# A nanobody against the loops of flavodoxin

A loop tryptophan is the most distinctive residue of this site on flavodoxin from Eubacteriales, accompanied by a serine-rich loop and another bearing a methionine. All structures and binding effects described here come from computed models of the complex, not from measurement.

Target sequence: MANILIVYFSKSGNTKKLAEMIQAQVGGTMLELNEGKAPAVDLSSYDTIFVGTPNWSATMTAPVKDFLSTNNLSGKTVVPFCTHGMGGLHNVAADITSLCPNSTVTKSFAIKGVEVDSAPPKVKEWLADIKLI

Starting nanobody: QVKLEESGGGLVQAGGSLRLSCAASGRTSSILEMGWFRQTPGKERELVAAIAILRPATHYADSVKGRFTISRDNAKSTVYLQMNSLKPEDTAVYYCAAMVEGDGDLYWGPGTQVTVSS

Here is the predicted structure of the unmutated complex.
């Protein structure tokens, strides 16, 4: 059984929908971040951590940055996913990678937030490509 | 709320240039990204160019790279699209779009027609 955490921030719900589509494929525990201080989480039972964020002006949101700064993901597989308006990933994957030293960061998934309802086939294809299903 | 108004559209001959402007009003401090889409009748809107408001990042559709340049004037809450070497296939209604704090949700302008004659 994969020991998977799906952590994300969502402001208007599209990133949450994407996280739910991922959970439908891989299972795992959901952790929604809020705009307050990120929780310190015992990561010892997880080997794979999905990190979801909207793209806000070319990078991850502050709640996601705070989570990655508060929690040490060394030795974990980190799987970024992102919603965006129009500019795609920009620096989101690179910025997440820089906050996860000594981890394995996979190919990320990105989709326009307004297209998220059509995401399930693409999510399945992506997860198969990175060998998580 | 955010309101977007495009200007600068019109008729131009192939090989010519045109500059579009999009002025934002309302809660402009919440805008994180602005950009341009275009649409021909019967087709979906397609992204042309996008610019981040708080960081130096741009994105272009492959079909316009090297010909179009997006820029911004944050003091005026305005973005521009400089369109050079125009082709008849660039003919479309051009829509300004803005993303505020959200998960990819967009505000749209009413659109401006660009027509490139052969």
């Amino acid at each position: 059984m994969a020991n998977i955490l799906i952590v994300y921030f969502s402001k208007s719900g599209n990133t949450k929908k994407l996280a739910e589509m991922i959970q439908a494929q891989v299972g795992g525990t959901m952790l929604e971040l809020n705009e307050g201080k990120a929780p310190a989480v015992d990561l010892s039972s997880y080997d794979t951590i999905f990190v979801g964020t909207p793209n806000w002006s070319a990078t991850m949101t502050a709640p996601v940055k705070d989570f990655l700064s508060t929690n040490n993901l060394s030795g974990k597989t980190v799987v970024p996913f992102c919603t965006h308006g129009m500019g795609g990933l920009h620096n989101v994957a690179a910025d997440i990678t820089s906050l996860c030293p000594n981890s394995t960061v996979t190919k990320s998934f990105a989709i326009k937030g307004v297209e998220v309802d059509s995401a399930p086939p693409k999510v399945k294809e992506w997860l198969a490509d990175i060998k998580l299903i | 709320q955010v309101k977007l108004e495009e200007s600068g559209g019109g008729l131009v001959q192939a090989g010519g240039s045109l500059r579009l402007s999009c002025a934002a009003s309302g809660r402009t401090s919440s805008i994180l990204e602005m950009g341009w889409f275009r649409q021909t009748p019967g087709k979906e809107r397609e992204l042309v160019a996008a610019i981040a408001i708080l960081r130096p990042a741009t994105h272009y559709a492959d079909s316009v790279k090297g010909r179009f340049t997006i820029s911004r004037d944050n003091a005026k809450s305005t973005v521009y699209l400089q369109m050079n070497s125009l082709k008849p296939e660039d003919t479309a209604v051009y829509y300004c779009a803005a993303m505020v704090e959200g998960d990819g949700d967009l505000y749209w302008g009413p659109g401006t027609q660009v027509t490139v004659s052969s």

Numbering is sequential along each chain, not by an antibody scheme. Initially, the binder's CDR1 and CDR2 loops meet target S57, its CDR3 touches target W56 and the S10–T15 stretch, and its framework helps surround target M86. Each variant makes swaps in the best binder so far, called the reference.

## CDR1 and CDR2 at target S57 and M86

The CDR1 variant L32M + E33D ranks better than the start and becomes the reference. M32 keeps the contact with target W56 and the backbone hydrogen bond to S57. The shorter acid still touches target M86, but its hydrogen bond moves from the backbone of G87 to that of S57. Either swap could account for the gain.

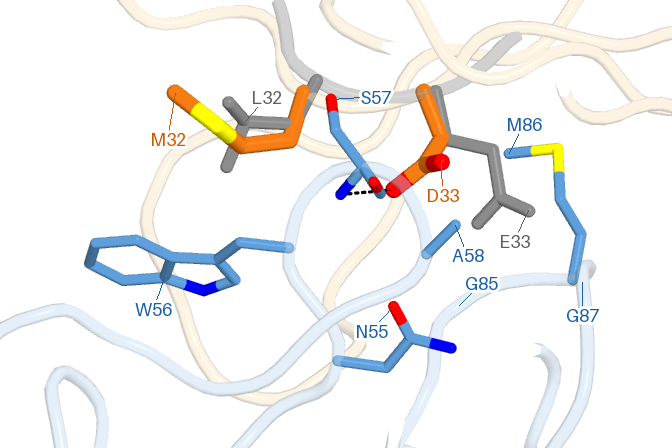
E33D and L32M near target W56, S57, M86 and G87, with old side chains gray, new ones orange and target residues blue. Only one of the repeated predictions is pictured each time, with dashes for its possible hydrogen bonds; the text goes by what most predictions agree on, which may be fewer bonds.

With A50I + R55Q in CDR2, computed binding falls sharply. I50 still meets target M86, while Q55 touches S57 as well as T59. Binder L47 loses M86 and binder M99 loses W56, so the branched isoleucine may disturb its neighbors, although the missing charge could also matter.

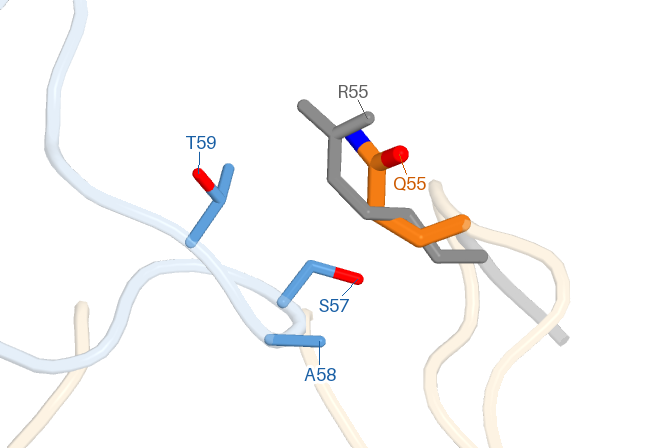
R55Q beside target S57, A58 and T59.

## CDR3 at the serine-rich loop

D105E ranks better and is carried forward. Both acids hydrogen-bond to target S12 and N14, so the contacts alone do not explain the gain. Glutamate's extra methylene may let it reach these partners with less strain.

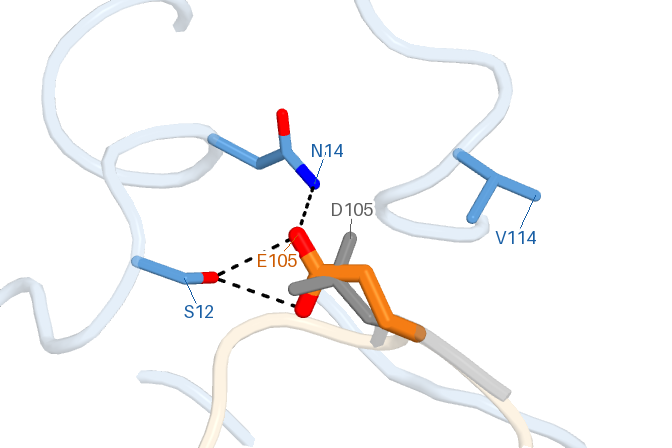
D105E with target S12, N14 and V114.

M99S + D103H is much less likely to bind, by the model. Binder D103 hydrogen-bonds to target S10, T15 and the backbone from K11 to T15, whereas histidine only grazes S12. S99 gives up target W56, and binder E105 loses its hydrogen bonds. The loop's backbone amides probably form a nest suited to a small anion.

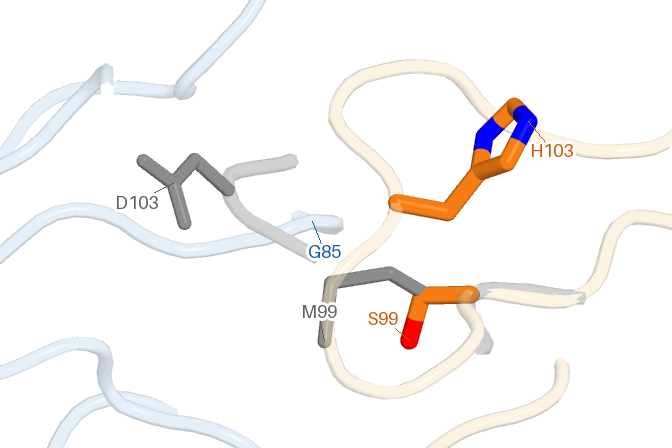
D103H and M99S with target G85, the old binder laid onto the new pose.

M99F + E105V ranks far worse. Phenylalanine rests on target G85 instead of W56, and valine, lacking a polar group, cannot keep the bonds to S12 and N14. Binder D103 also loses part of its hold, suggesting that these CDR3 contacts support one another.

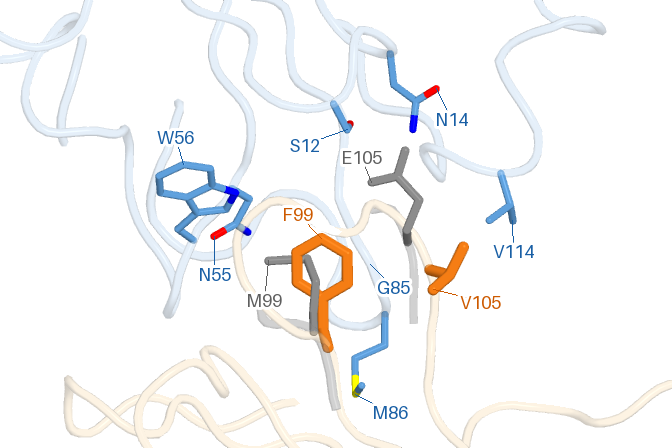
M99F and E105V among target S12, N14, W56 and G85.

## Around target W56, S57 and M86

Computed binding drops steeply for D33S + T58N, in CDR1 and CDR2. Serine loses the hydrogen bond to target S57 and most contact with M86, while binder position 58 only brushes target H90 with either residue. Position 33 therefore seems the likelier cause.

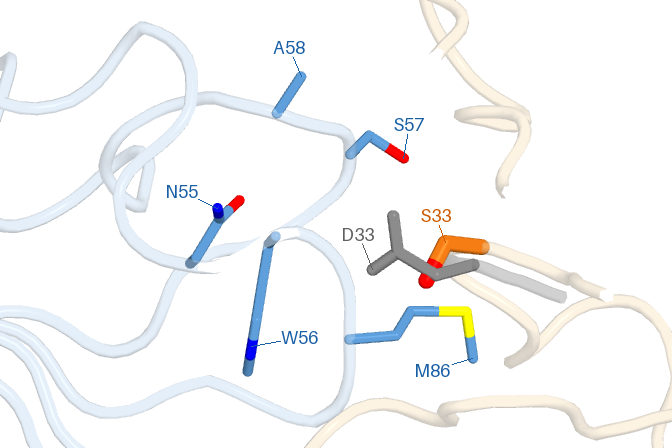
D33S near target W56, S57 and M86.

G35D + D103S, in CDR1 and CDR3, ranks far worse. The model cannot place this binder reliably, so its contacts are unknown. Plausibly, serine cannot replace the carboxylate in the target loop, or an acid fits poorly where glycine lay near target M86.

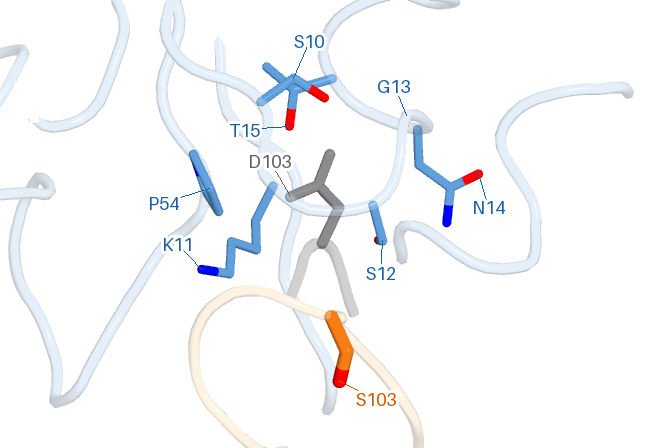
D103S at target S10–T15 and P54, the variant laid onto the earlier design's pose.

M32L + R55H ranks about level with the reference, which stays. Leucine preserves methionine's contacts. Histidine gives up target T59 and the salt bridge to D95, while binder E101 gains a salt bridge to target K11 but approaches the like-charged E35. The arginine's contacts may be dispensable or compensated.

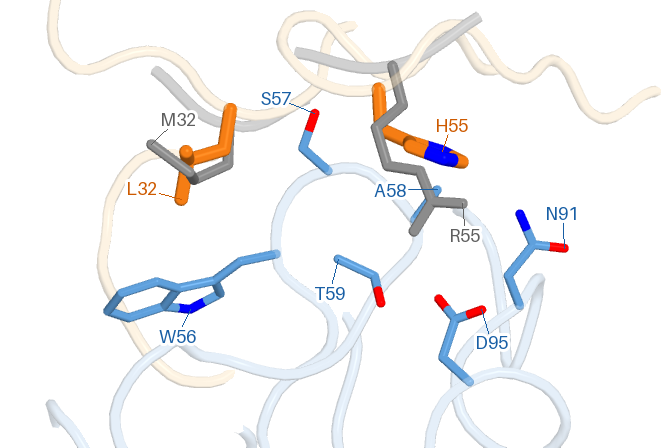
R55H and M32L with target W56, S57, T59 and D95.

A97F, at the base of CDR3, leaves computed binding essentially unchanged and is not kept. The ring packs against target M86, which alanine scarcely reaches, but binder A50 loses that contact. One partner may simply replace another.

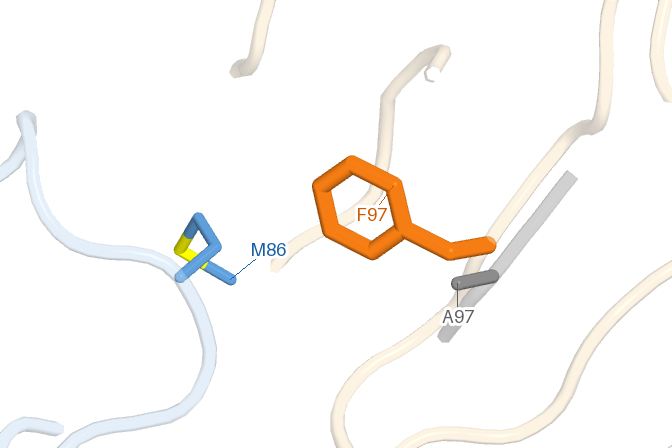
A97F next to target M86.

The CDR3 swap E101D also ranks about the same and is set aside. Either acid lies against target W56, suggesting that this contact does not need the longer chain.

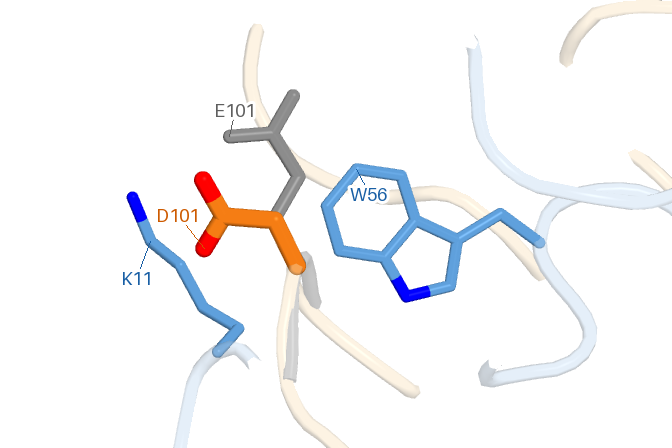
E101D with target K11 and W56.

I53G in CDR2 is about as likely to bind, by the model, and is not adopted. Both its own backbone hydrogen bond to target S57 and that from the binder's D33 side chain disappear. New contacts with target G88 and L89 may offset the loss.

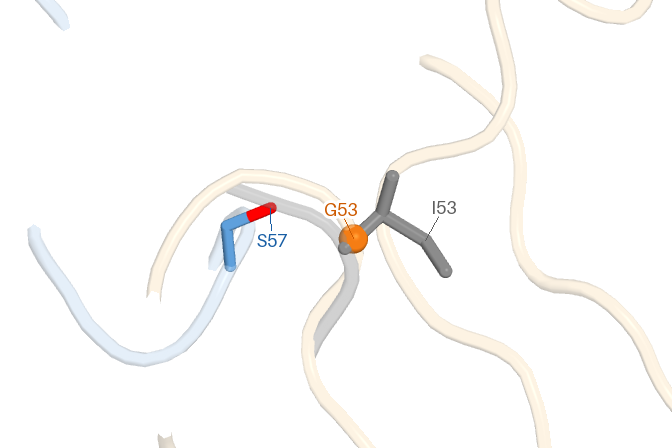
I53G beside target S57.

M32G + D33E sends computed binding far down. No dependable arrangement of the complex emerges. Glycine removes the side chain that lay on target W56 and may loosen CDR1. Glutamate is accommodated in the starting design, so it is unlikely to be the whole explanation.

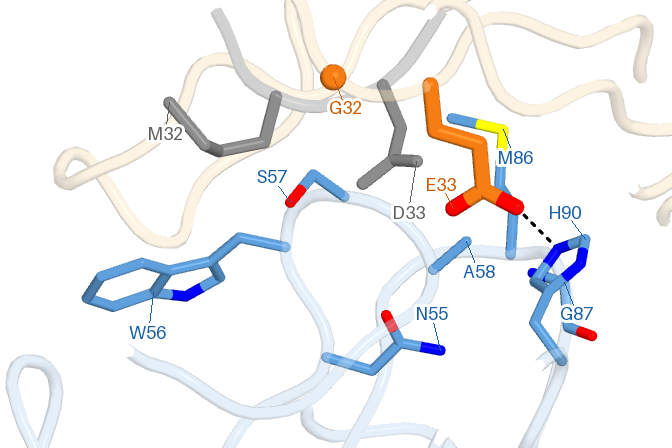
D33E and M32G near target W56, S57 and M86.

G35T + E105I ranks far below the reference. Here too the binder's placement is uncertain. Isoleucine cannot reproduce glutamate's hydrogen bonds to target S12 and N14, and threonine may crowd the space near M86, but the effects cannot be separated.

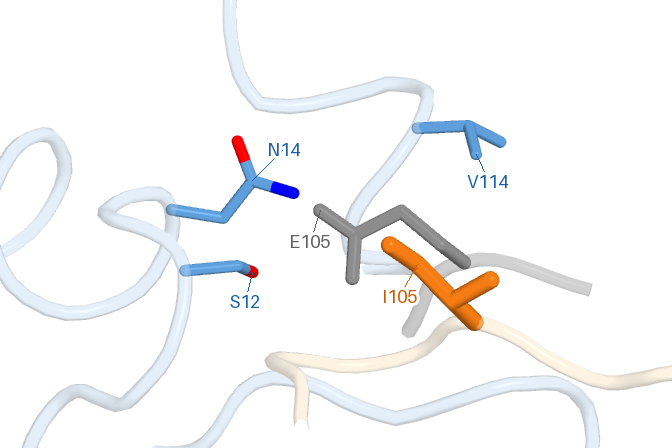
E105I with target S12, N14 and V114.

D33L alone makes binding much less likely, by the model. Leucine touches target M86 and L89 but loses the hydrogen bond to S57, and binder A50 parts from M86. Since I53G loses that same bond without penalty, aspartate's charge or fit probably matters beyond the bond itself.

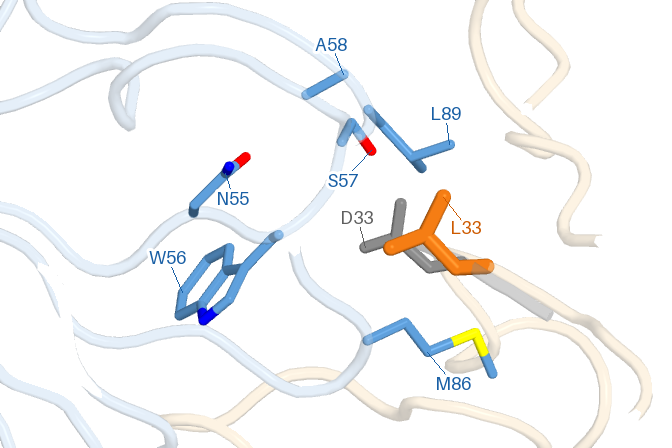
D33L among target S57, M86 and L89.

## The CDR3 tip and the flank of target M86

D103P ranks far worse. Proline merely skims target S12 and N14, the aspartate's hydrogen-bond network vanishes, and binder G102 and E105 lose their bonds too. This single swap points to D103 as an anchor, although proline's rigid backbone may add to the damage.

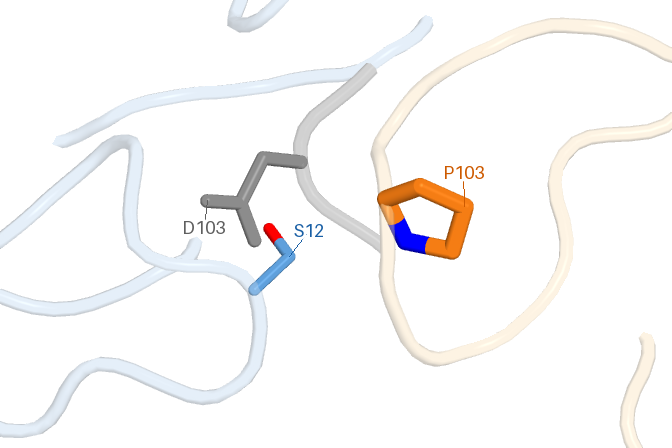
D103P near target S12, the old binder laid onto the new pose.

For D103E + G104V, computed binding again goes far down. Glutamate retains the charge yet hardly reaches target S12, and valine makes only glancing contacts. The nest may require aspartate's length, the turn may require glycine's flexibility, or both.

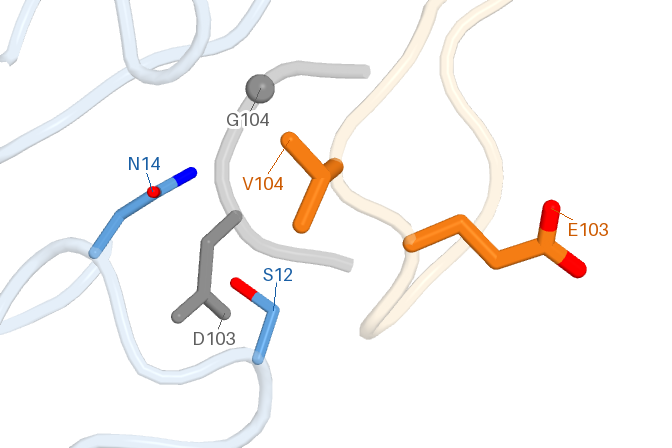
D103E and G104V with target S12 and N14, the old binder laid onto the new pose.

M32L + A50M, in CDR1 and CDR2, ranks better and becomes the reference. Leucine keeps the contacts with target W56 and S57, and M50 lies against target M86. Binder T58 gains a backbone hydrogen bond to target H90, and binder E101 pairs with target K11, though near E35. Because M32L also occurs in a neutral variant, A50M is the likelier contributor, perhaps because a flexible chain fits where branched isoleucine may not. No variant isolates it.

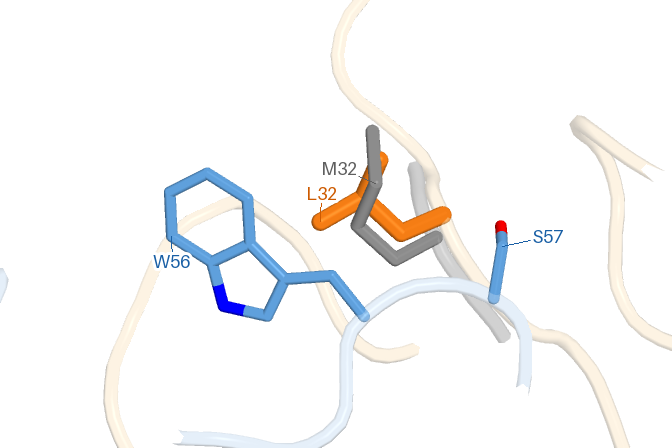
M32L beside target W56 and S57.

## The interface as a whole

The best design carries E33D + A50M + D105E, with position 32 back at leucine. It ranks far better than the start, and its interface is predicted with confidence.

Final nanobody: QVKLEESGGGLVQAGGSLRLSCAASGRTSSILDMGWFRQTPGKERELVAMIAILRPATHYADSVKGRFTISRDNAKSTVYLQMNSLKPEDTAVYYCAAMVEGDGELYWGPGTQVTVSS

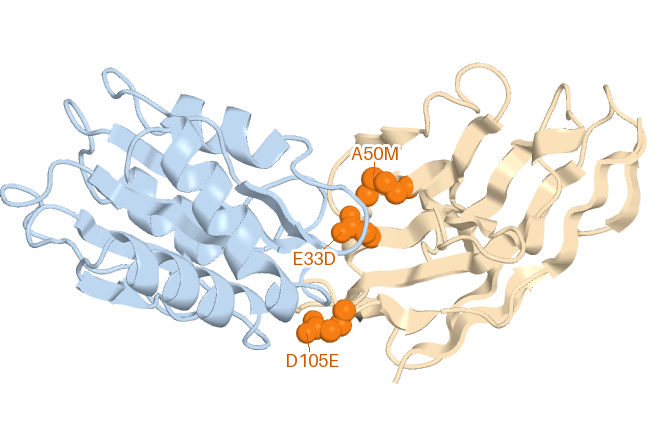
The whole final complex, with the target pale blue, the binder pale orange and side chains that differ from the start as orange spheres.

At the target's S10–T15 stretch, the predictions favor acids from CDR3: aspartate at 103 to engage the backbone, and glutamate at 105 to reach S12 and N14. Against target W56, they favor leucine or methionine at binder position 32 and methionine at 99. Around target M86, they favor binder F37, L47 and M50 as a hydrophobic surround, with aspartate at 33 linking this patch to target S57.

Binder positions 53, 97 and 101 tolerate the swaps tried, and 55 appears to accept histidine. The clearest things to avoid are proline at 103 and leucine at 33, and every other replacement of these aspartates also belongs to a much poorer variant. On the evidence of paired swaps only, the predictions also disfavor hydrophobic residues at 105, serine or phenylalanine at 99, and side chains in place of the glycines at 35 and 104.